The starting design is a 69-residue minibinder against a DUF3299 domain-containing protein from Reichenbachiellaceae.

Target: MLAIFLSLLFIPQLSGWELLSSVEIVMGYDDFMSAEVEQPKFSEQLKLREGKELTLEGFIIPLQQESDQDYFVLSRFPYQSCFFCGAAGPETVVEVYSDRQFRFTDERVRVTGKLRLNDDNPLHLFYILEDCQVTKLD

Starting binder: PVYRWYEVILRILEYQVEGFVEKTEDEEEKEMLKELAELAKEKLESGDKEDIKEAEEIMEMIKEYLKNN

Predicted starting complex, target first:
């Protein structure tokens, strides 16, 4: 029994951004655009975590004009080094729907919410966190 | 569907355009940026394949303008 327990302790379970980085990005043909496009192939770990809490730390990219935010992007990297600037992959950003309004800050924040995997709406990101709580980090 | 993340990208650009417009005193520049953002939005909402490709080009134009100004 002890050896089985120790073996489980050494098997890493992905969390945070490392979990999100387990996505495989594959090229698939899309008839509408007559082109190959990037599509997510979510790992088994990701599928098992859908609907469960995930905690991420990162930087806010605002999506709303108001100073208080309840819908924004959380980026692993500051905007100048982020996905939208061409410096990182799509696995480094998530859409956040917050339970409450949060005052914008350019400092790092911690977001905890329920993970949703998006493989069918190409207008939105691969990853969405719902029912989120947001806390400013020092 | 073919394009990626265009609704999110458009919202980011709209936010950044509004912030830029509030700070600039050049009325032609303000009008140009607002018109480009609205045009991109209209083309994305049409759902037409060629309009979506044009919207991507417009959003890239806005992005480059804001980066360089």
């Amino acid at each position: 029994m002890l050896a089985i327990f120790l073996s489980l302790l050494f098997i890493p379970q992905l969390s945070g951004w490392e979990l999100l980085s387990s996505v495989e990005i594959v090229m698939g043909y899309d008839d509408f655009m007559s082109a190959e496009v990037e599509q997510p192939k979510f790992s088994e770990q990701l599928k098992l975590r859908e609907g469960k809490e995930l905690t991420l730390e990162g930087f806010i990219i605002p999506l709303q004009q108001e100073s208080d935010q309840d819908y924004f992007v959380l980026s692993r990297f500051p905007y100048q080094s982020c996905f939208f600037c061409g410096a990182a992959g799509p696995e480094t950003v998530v859409e956040v729907y917050s339970d409450r309004q949060f005052r914008f800050t350019d400092e790092r924040v911690r977001v905890t919410g329920k993970l949703r995997l998006n493989d069918d709406n190409p207008l939105h990101l691969f990853y969405i966190l719902e029912d989120c709580q947001v806390t400013k980090l020092d | 569907p073919v394009y990626r993340w265009y609704e999110v990208i458009l919202r980011i650009l709209e936010y950044q355009v509004e912030g830029f417009v509030e700070k600039t005193e050049d009325e032609e520049e303000k009008e140009m940026l607002k018109e480009l953002a609205e045009l991109a939005k209209e083309k994305l909402e049409s759902g037409d394949k060629e309009d979506i490709k044009e919207a991507e080009e417009i959003m890239e134009m806005i992005k480059e303008y804001l980066k360089n100004n």

The binder's first helix lies across target I61, L63 and F84, its opening loop meets the target's P122–F126 loop, and its third helix reaches target F32–S34. All structures and binding effects here, however plausible, are computed rather than measured. Substitutions are always in the binder, and the incumbent is the best design so far.

Binder W5 rests against target F83, P90 and H124–F126. Does W5->G improve recognition of the target?

Result: Yes, predicted recognition improves, making this the incumbent. G5 loses the ring's packing but keeps its backbone hydrogen bond to target P122, and binder Y6 adds another. Glycine may let the backbones settle together.

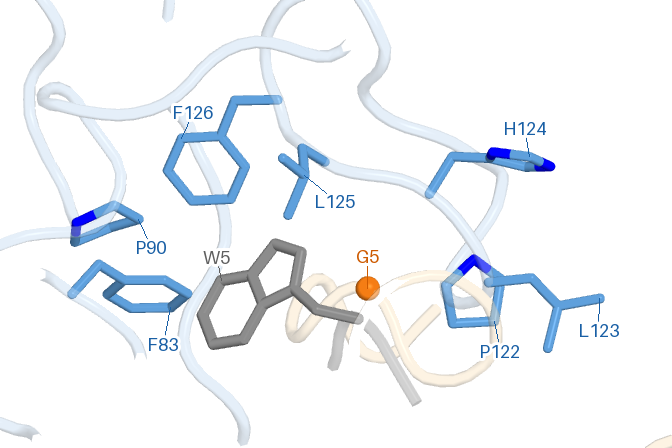
W5->G beside target F83 and P122–F126, with the old side chain gray, the new orange and target residues blue. The close-ups each come from a single predicted structure, whose polar contacts are dashed; only those that persist from model to model count as bonds in the text.

Binder P1 grazes target V37, R4 grazes F83 and L125, and I12 contacts I61, L63 and F84. How does the mutant with P1->S, R4->Y and I12->N compare with the incumbent?

Result: It is predicted to fall far short, with no reliable pose to show which substitution matters.

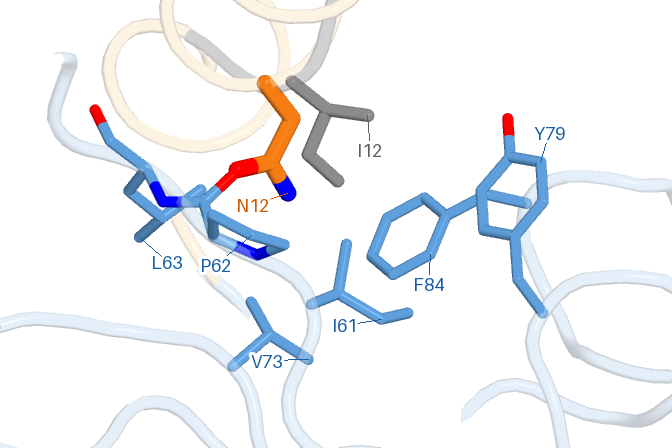
I12->N overlaid on the earlier pose, near target I61, L63 and F84.

Binder P1 skims target V37, while the G5 and Y6 backbones bond to the target's P122 loop. Do P1->H, G5->Q and Y6->L together lose or gain affinity?

Result: They lose much predicted affinity, and placement becomes uncertain. Glutamine may disturb the backbone pairing, though it is not tested alone.

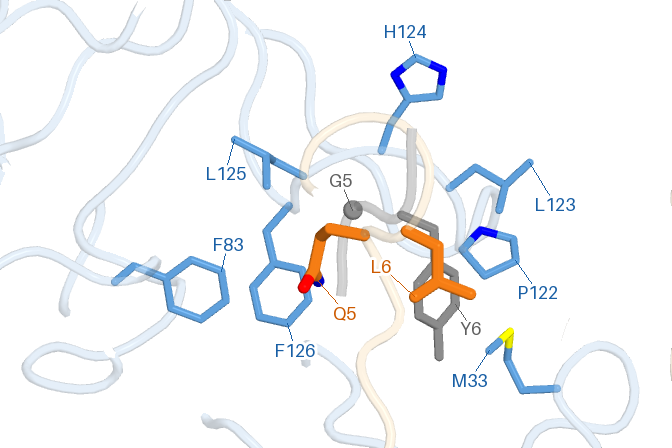
G5->Q and Y6->L near target P122–F126.

Binder P1 lies by target V37, I12 sits against I61, L63 and F84, and M32 has no lasting partner. Might P1->S, I12->N and M32->K be expected to weaken binding?

Result: No; this mutant should bind better and becomes the incumbent. S1 hydrogen-bonds to target E38, and N12 to Y79 and the P62 backbone while still touching F84. K32 stays off the interface. Asparagine seems to satisfy polar groups bordering a greasy patch, but credit is shared.

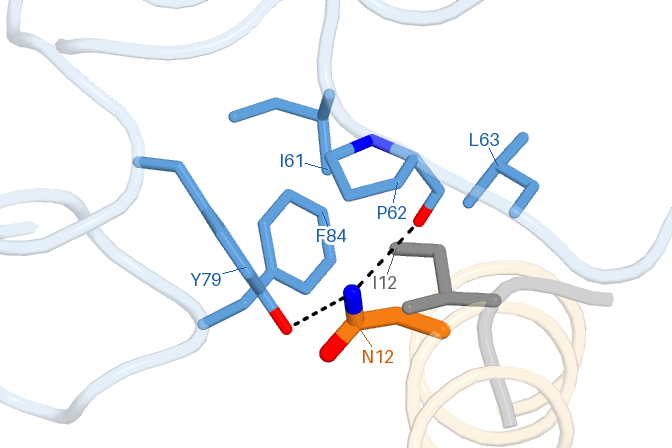
I12->N among target P62, Y79 and F84.

Binder Y15 covers target P62, L63 and Y79, E18 brushes Q64, and K49 meets F32 and S34. Y15->N, E18->K and K49->S: good idea or bad for binding?

Result: Bad idea; predicted binding drops. N15 hydrogen-bonds to target P62 and Q65, K18 touches Q65, and S49 bonds to the F32 backbone. These gains may not repay the lost aromatic packing and binder N12's lost bond to target P62.

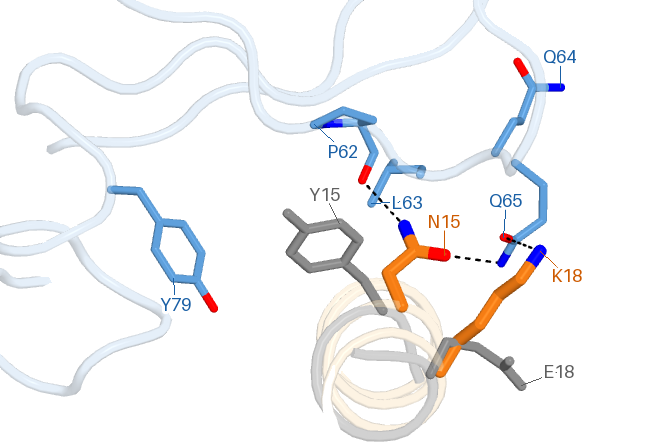
Y15->N and E18->K by target P62–Q65 and Y79.

Binder G5 now pairs with the backbone of target P122 and H124. Does G5->I improve recognition?

Result: No, predicted recognition worsens sharply, without a dependable pose. A branched side chain probably hinders that close approach.

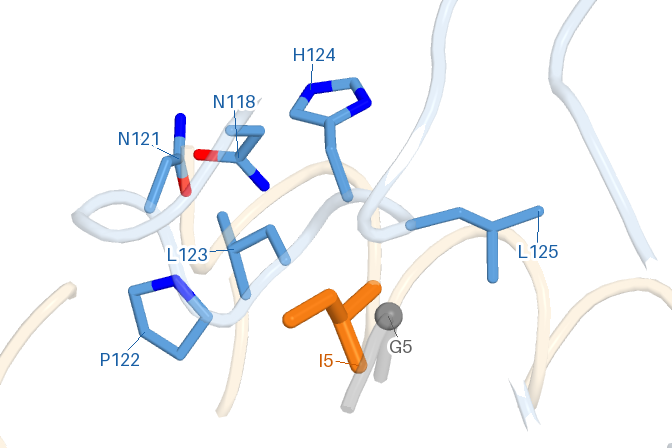
G5->I superimposed on the earlier pose, beside target P122–L125.

Binder V2 touches target V37, R4 skims F83 and P122, and V8 nestles against F84, E95 and L125. How does the mutant with V2->N, R4->L and V8->K compare?

Result: It falls far short in prediction and finds no convincing placement. Lysine in valine's largely greasy niche is one suspect, despite nearby target E95.

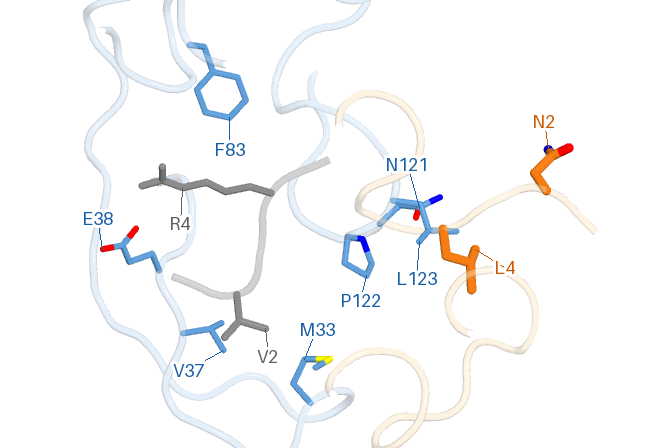
R4->L and V2->N overlaid on the earlier pose, near target V37, F83 and P122.

Binder S1 hydrogen-bonds to target E38, G5 to P122 and H124, and N12 to P62 and Y79. Is affinity lost or gained with S1->L, G5->A and N12->L?

Result: Predicted affinity is lost. L1 scarcely reaches target E38, A5 touches H124 and L125 but bonds only to P122, and L12 leans on I61 and F84. Trading hydrogen bonds for nonpolar contact appears unhelpful here.

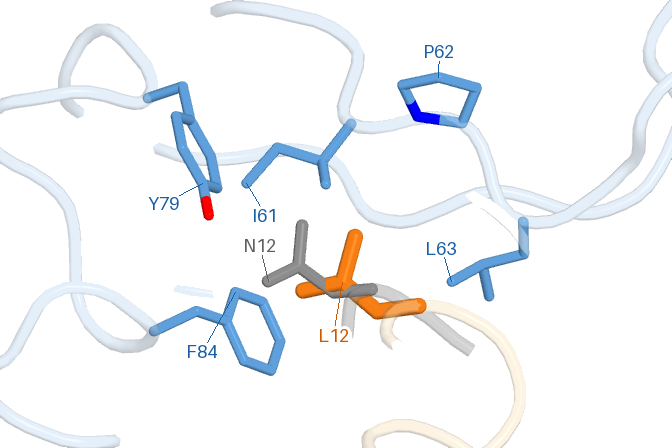
N12->L among target I61, P62, Y79 and F84.

Binder G5 pairs with target P122 and H124, I9 meets F83 and F84, and Y15 covers P62, L63 and Y79. Might G5->L, I9->Y and Y15->S give poorer binding?

Result: Yes, much poorer binding is expected, and the pose is unresolved. Losing glycine could suffice, obscuring the other substitutions' effects.

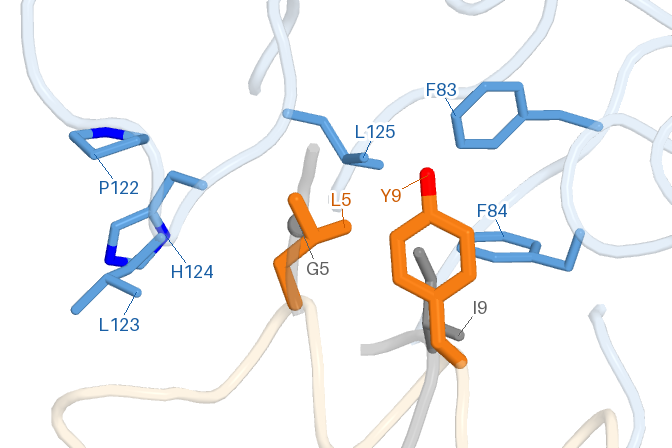
G5->L and I9->Y near target F83, F84 and P122–L125.

Binder G5 and E7 bond to the backbone of target P122–H124, and E18 brushes Q64. G5->L, E7->Q and E18->K: good idea or bad?

Result: Bad idea; predicted binding plunges, leaving no trustworthy pose. Disrupted loop pairing is again plausible.

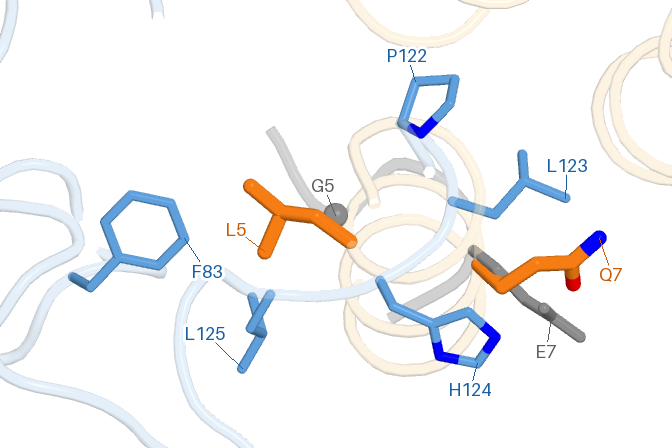
G5->L and E7->Q superimposed on the earlier pose, by target P122–L125.

Binder E7 lies against target L123 and shares a backbone hydrogen bond with it. Does E7->A improve recognition?

Result: No, modelled recognition is far worse and docking is uncertain. Alanine could keep the backbone bond, so glutamate's side chain apparently matters.

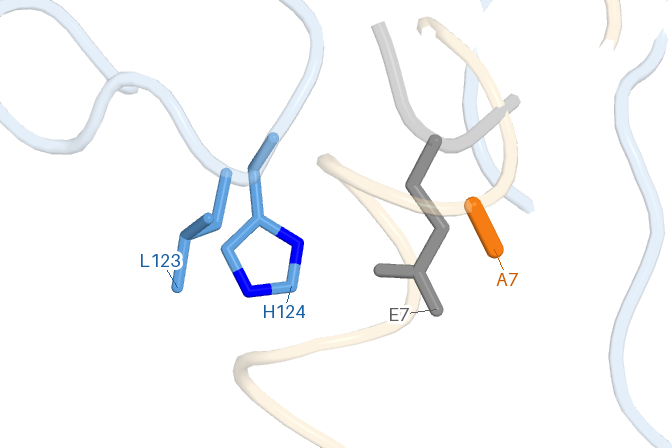
E7->A beside target L123 and H124.

Binder N12 bridges target P62 and Y79 and touches F84. How does the N12->Y mutant compare with the incumbent?

Result: Its predicted affinity falls short. Y12 contacts target I61, Y79 and F84 and still bonds to Y79, but no longer to P62. Binder R11 also loses its bond to target Q64, suggesting that the ring nudges the helix.

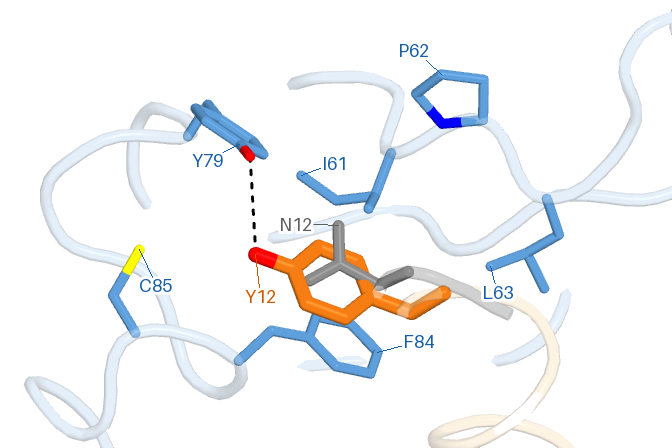
N12->Y among target I61, P62, Y79 and F84.

Binder E7 holds target L123 through packing and a backbone bond. Does E7->T lose or gain affinity?

Result: It loses a great deal, by prediction. T7 keeps both interactions, so local contacts do not explain this. Farther along, binder R11 and E14 release target Q64, perhaps reflecting a shifted helix.

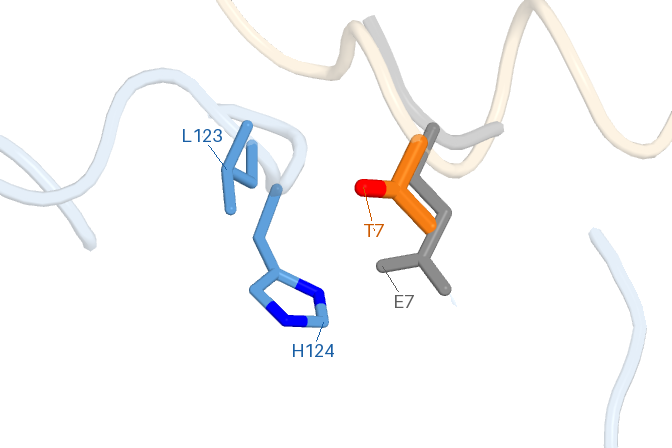
E7->T next to target L123 and H124.

Binder G5 hugs the backbone of target P122 and H124. Might G5->M be expected to bind more poorly?

Result: Yes, far poorer binding is expected, with no settled pose. Even a flexible side chain seems to interfere; the original tryptophan may have partly compensated through broad packing.

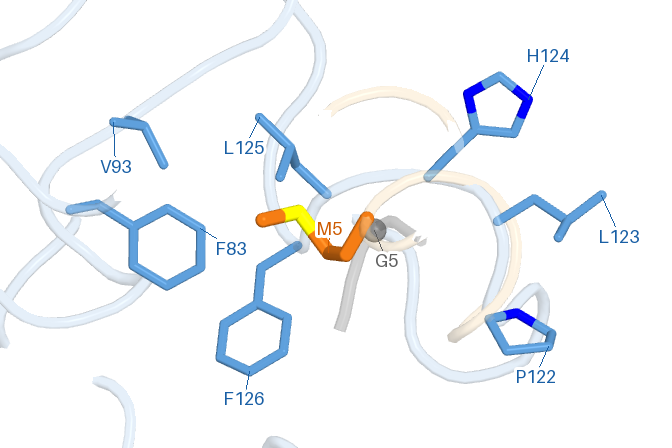
G5->M overlaid on the earlier pose, near target F83 and P122–F126.

Binder S1 bonds to target E38, R11 contacts L63 and Y71 and forms a salt bridge with E66, and L44 touches L123. S1->A, R11->Q and L44->S: good idea or bad?

Result: Bad idea; computed binding drops steeply. A1 and S44 disengage. Q11 retains target L63 and a backbone bond to Q64, but loses Y71 and E66. Any of these losses could contribute.

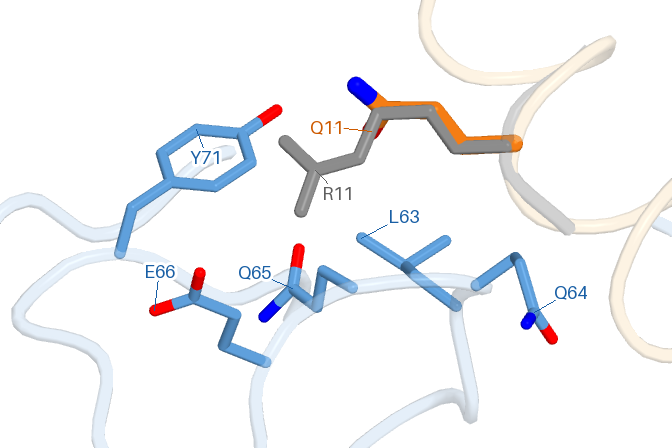
R11->Q near target L63, Q64, E66 and Y71.

Binder L44, in the second helix, rests on target L123. Does L44->M improve recognition?

Result: No, predicted recognition is far worse, and no credible pose emerges. Leucine's branched shape may be needed to brace the target's loop or the binder's own fold.

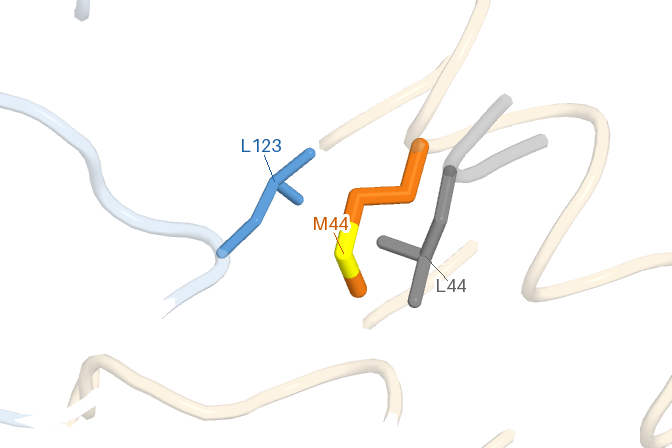
L44->M superimposed on the earlier pose, beside target L123.

Binder R4 only skims target residues such as F83 and P122, Y6 packs and bonds with P122, and E18 brushes Q64. How does the mutant with R4->Y, Y6->L and E18->D compare?

Result: It is predicted to outperform the incumbent and replaces it. Y4 spreads over target P40, N118, D119, N121, P122 and F126, hydrogen-bonding to the D119 backbone. L6 packs against target L123 and bonds to the backbone of both P122 and L123, while D18 bonds to Q64. The ring plausibly fills an underused surface, though no substitution is isolated. R4->Y and Y6->L each appeared in earlier losing mutants, so context evidently matters.

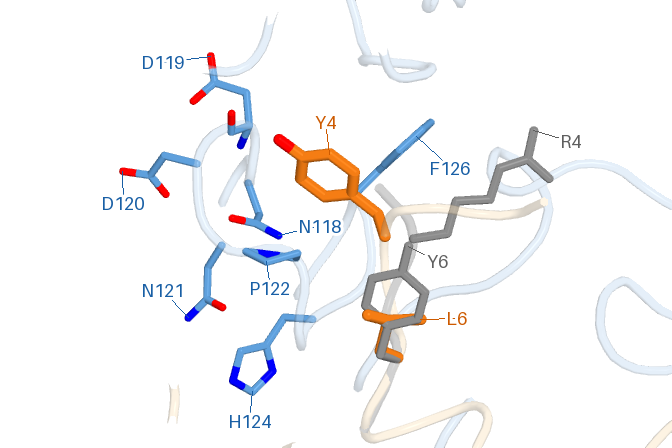
R4->Y and Y6->L against target N118–P122 and F126.

Binder Y4 spans target P40, N118, D119, N121, P122 and F126, R11 contacts L63, Q64 and Y71, and Q16 grazes Y79. Do Y4->M, R11->Y and Q16->Y lose or gain affinity?

Result: They lose predicted affinity heavily. M4 keeps only target N118, D119 and F126, without the hydrogen bond, Y11 keeps only L63, and Y16 rests on Y79. Binder L6 also releases target L123. Both anchoring regions probably suffer.

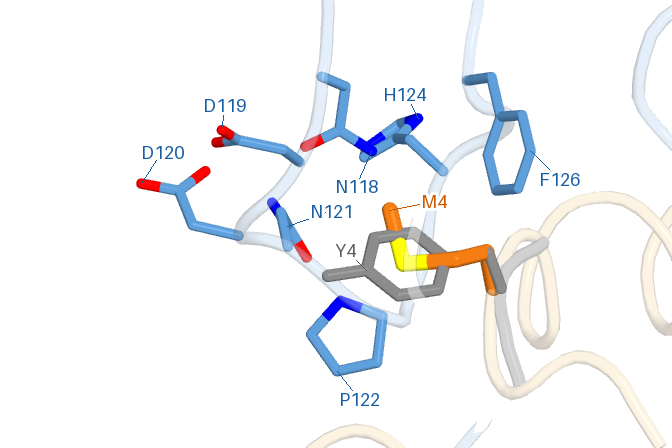
Y4->M near target N118–P122 and F126.

The best design carries P1->S, R4->Y, W5->G, Y6->L, I12->N, E18->D and M32->K. It is predicted to bind far better than the start, with a confidently modelled interface.

Final binder: SVYYGLEVILRNLEYQVDGFVEKTEDEEEKEKLKELAELAKEKLESGDKEDIKEAEEIMEMIKEYLKNN

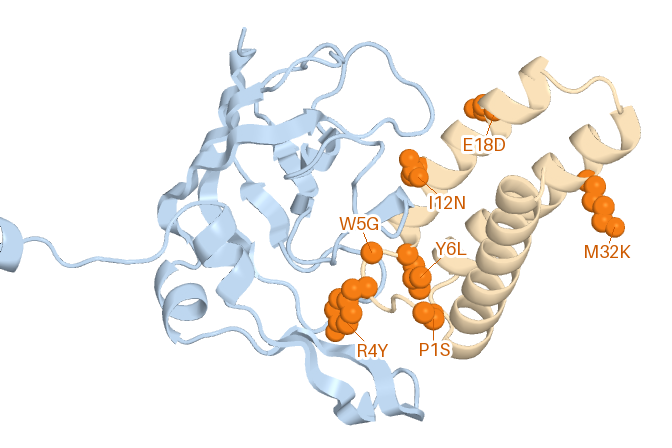
The final complex, with the target pale blue, the binder pale orange and substituted side chains as orange spheres.

The predictions favor close backbone pairing with target P122–H124, using glycine at binder position 5, flanked by tyrosine at 4 and leucine at 6. Binder E7 and L44 are best kept beside target L123, where even L44->M fares badly.

Along the first helix, the favored design sets nonpolar V8 and I9 against target F84, with a small polar N12 reaching P62 and Y79. Long, charged R11 and aromatic Y15 flank target L63, and D18 bonds to Q64. Binder K49, I52 and K53 cover target F32–S34. Most of these preferences rest on combined substitutions or untested positions. The clearest things to avoid are side chains at 5, alanine or threonine at 7, methionine at 44 and a bulky ring at 12.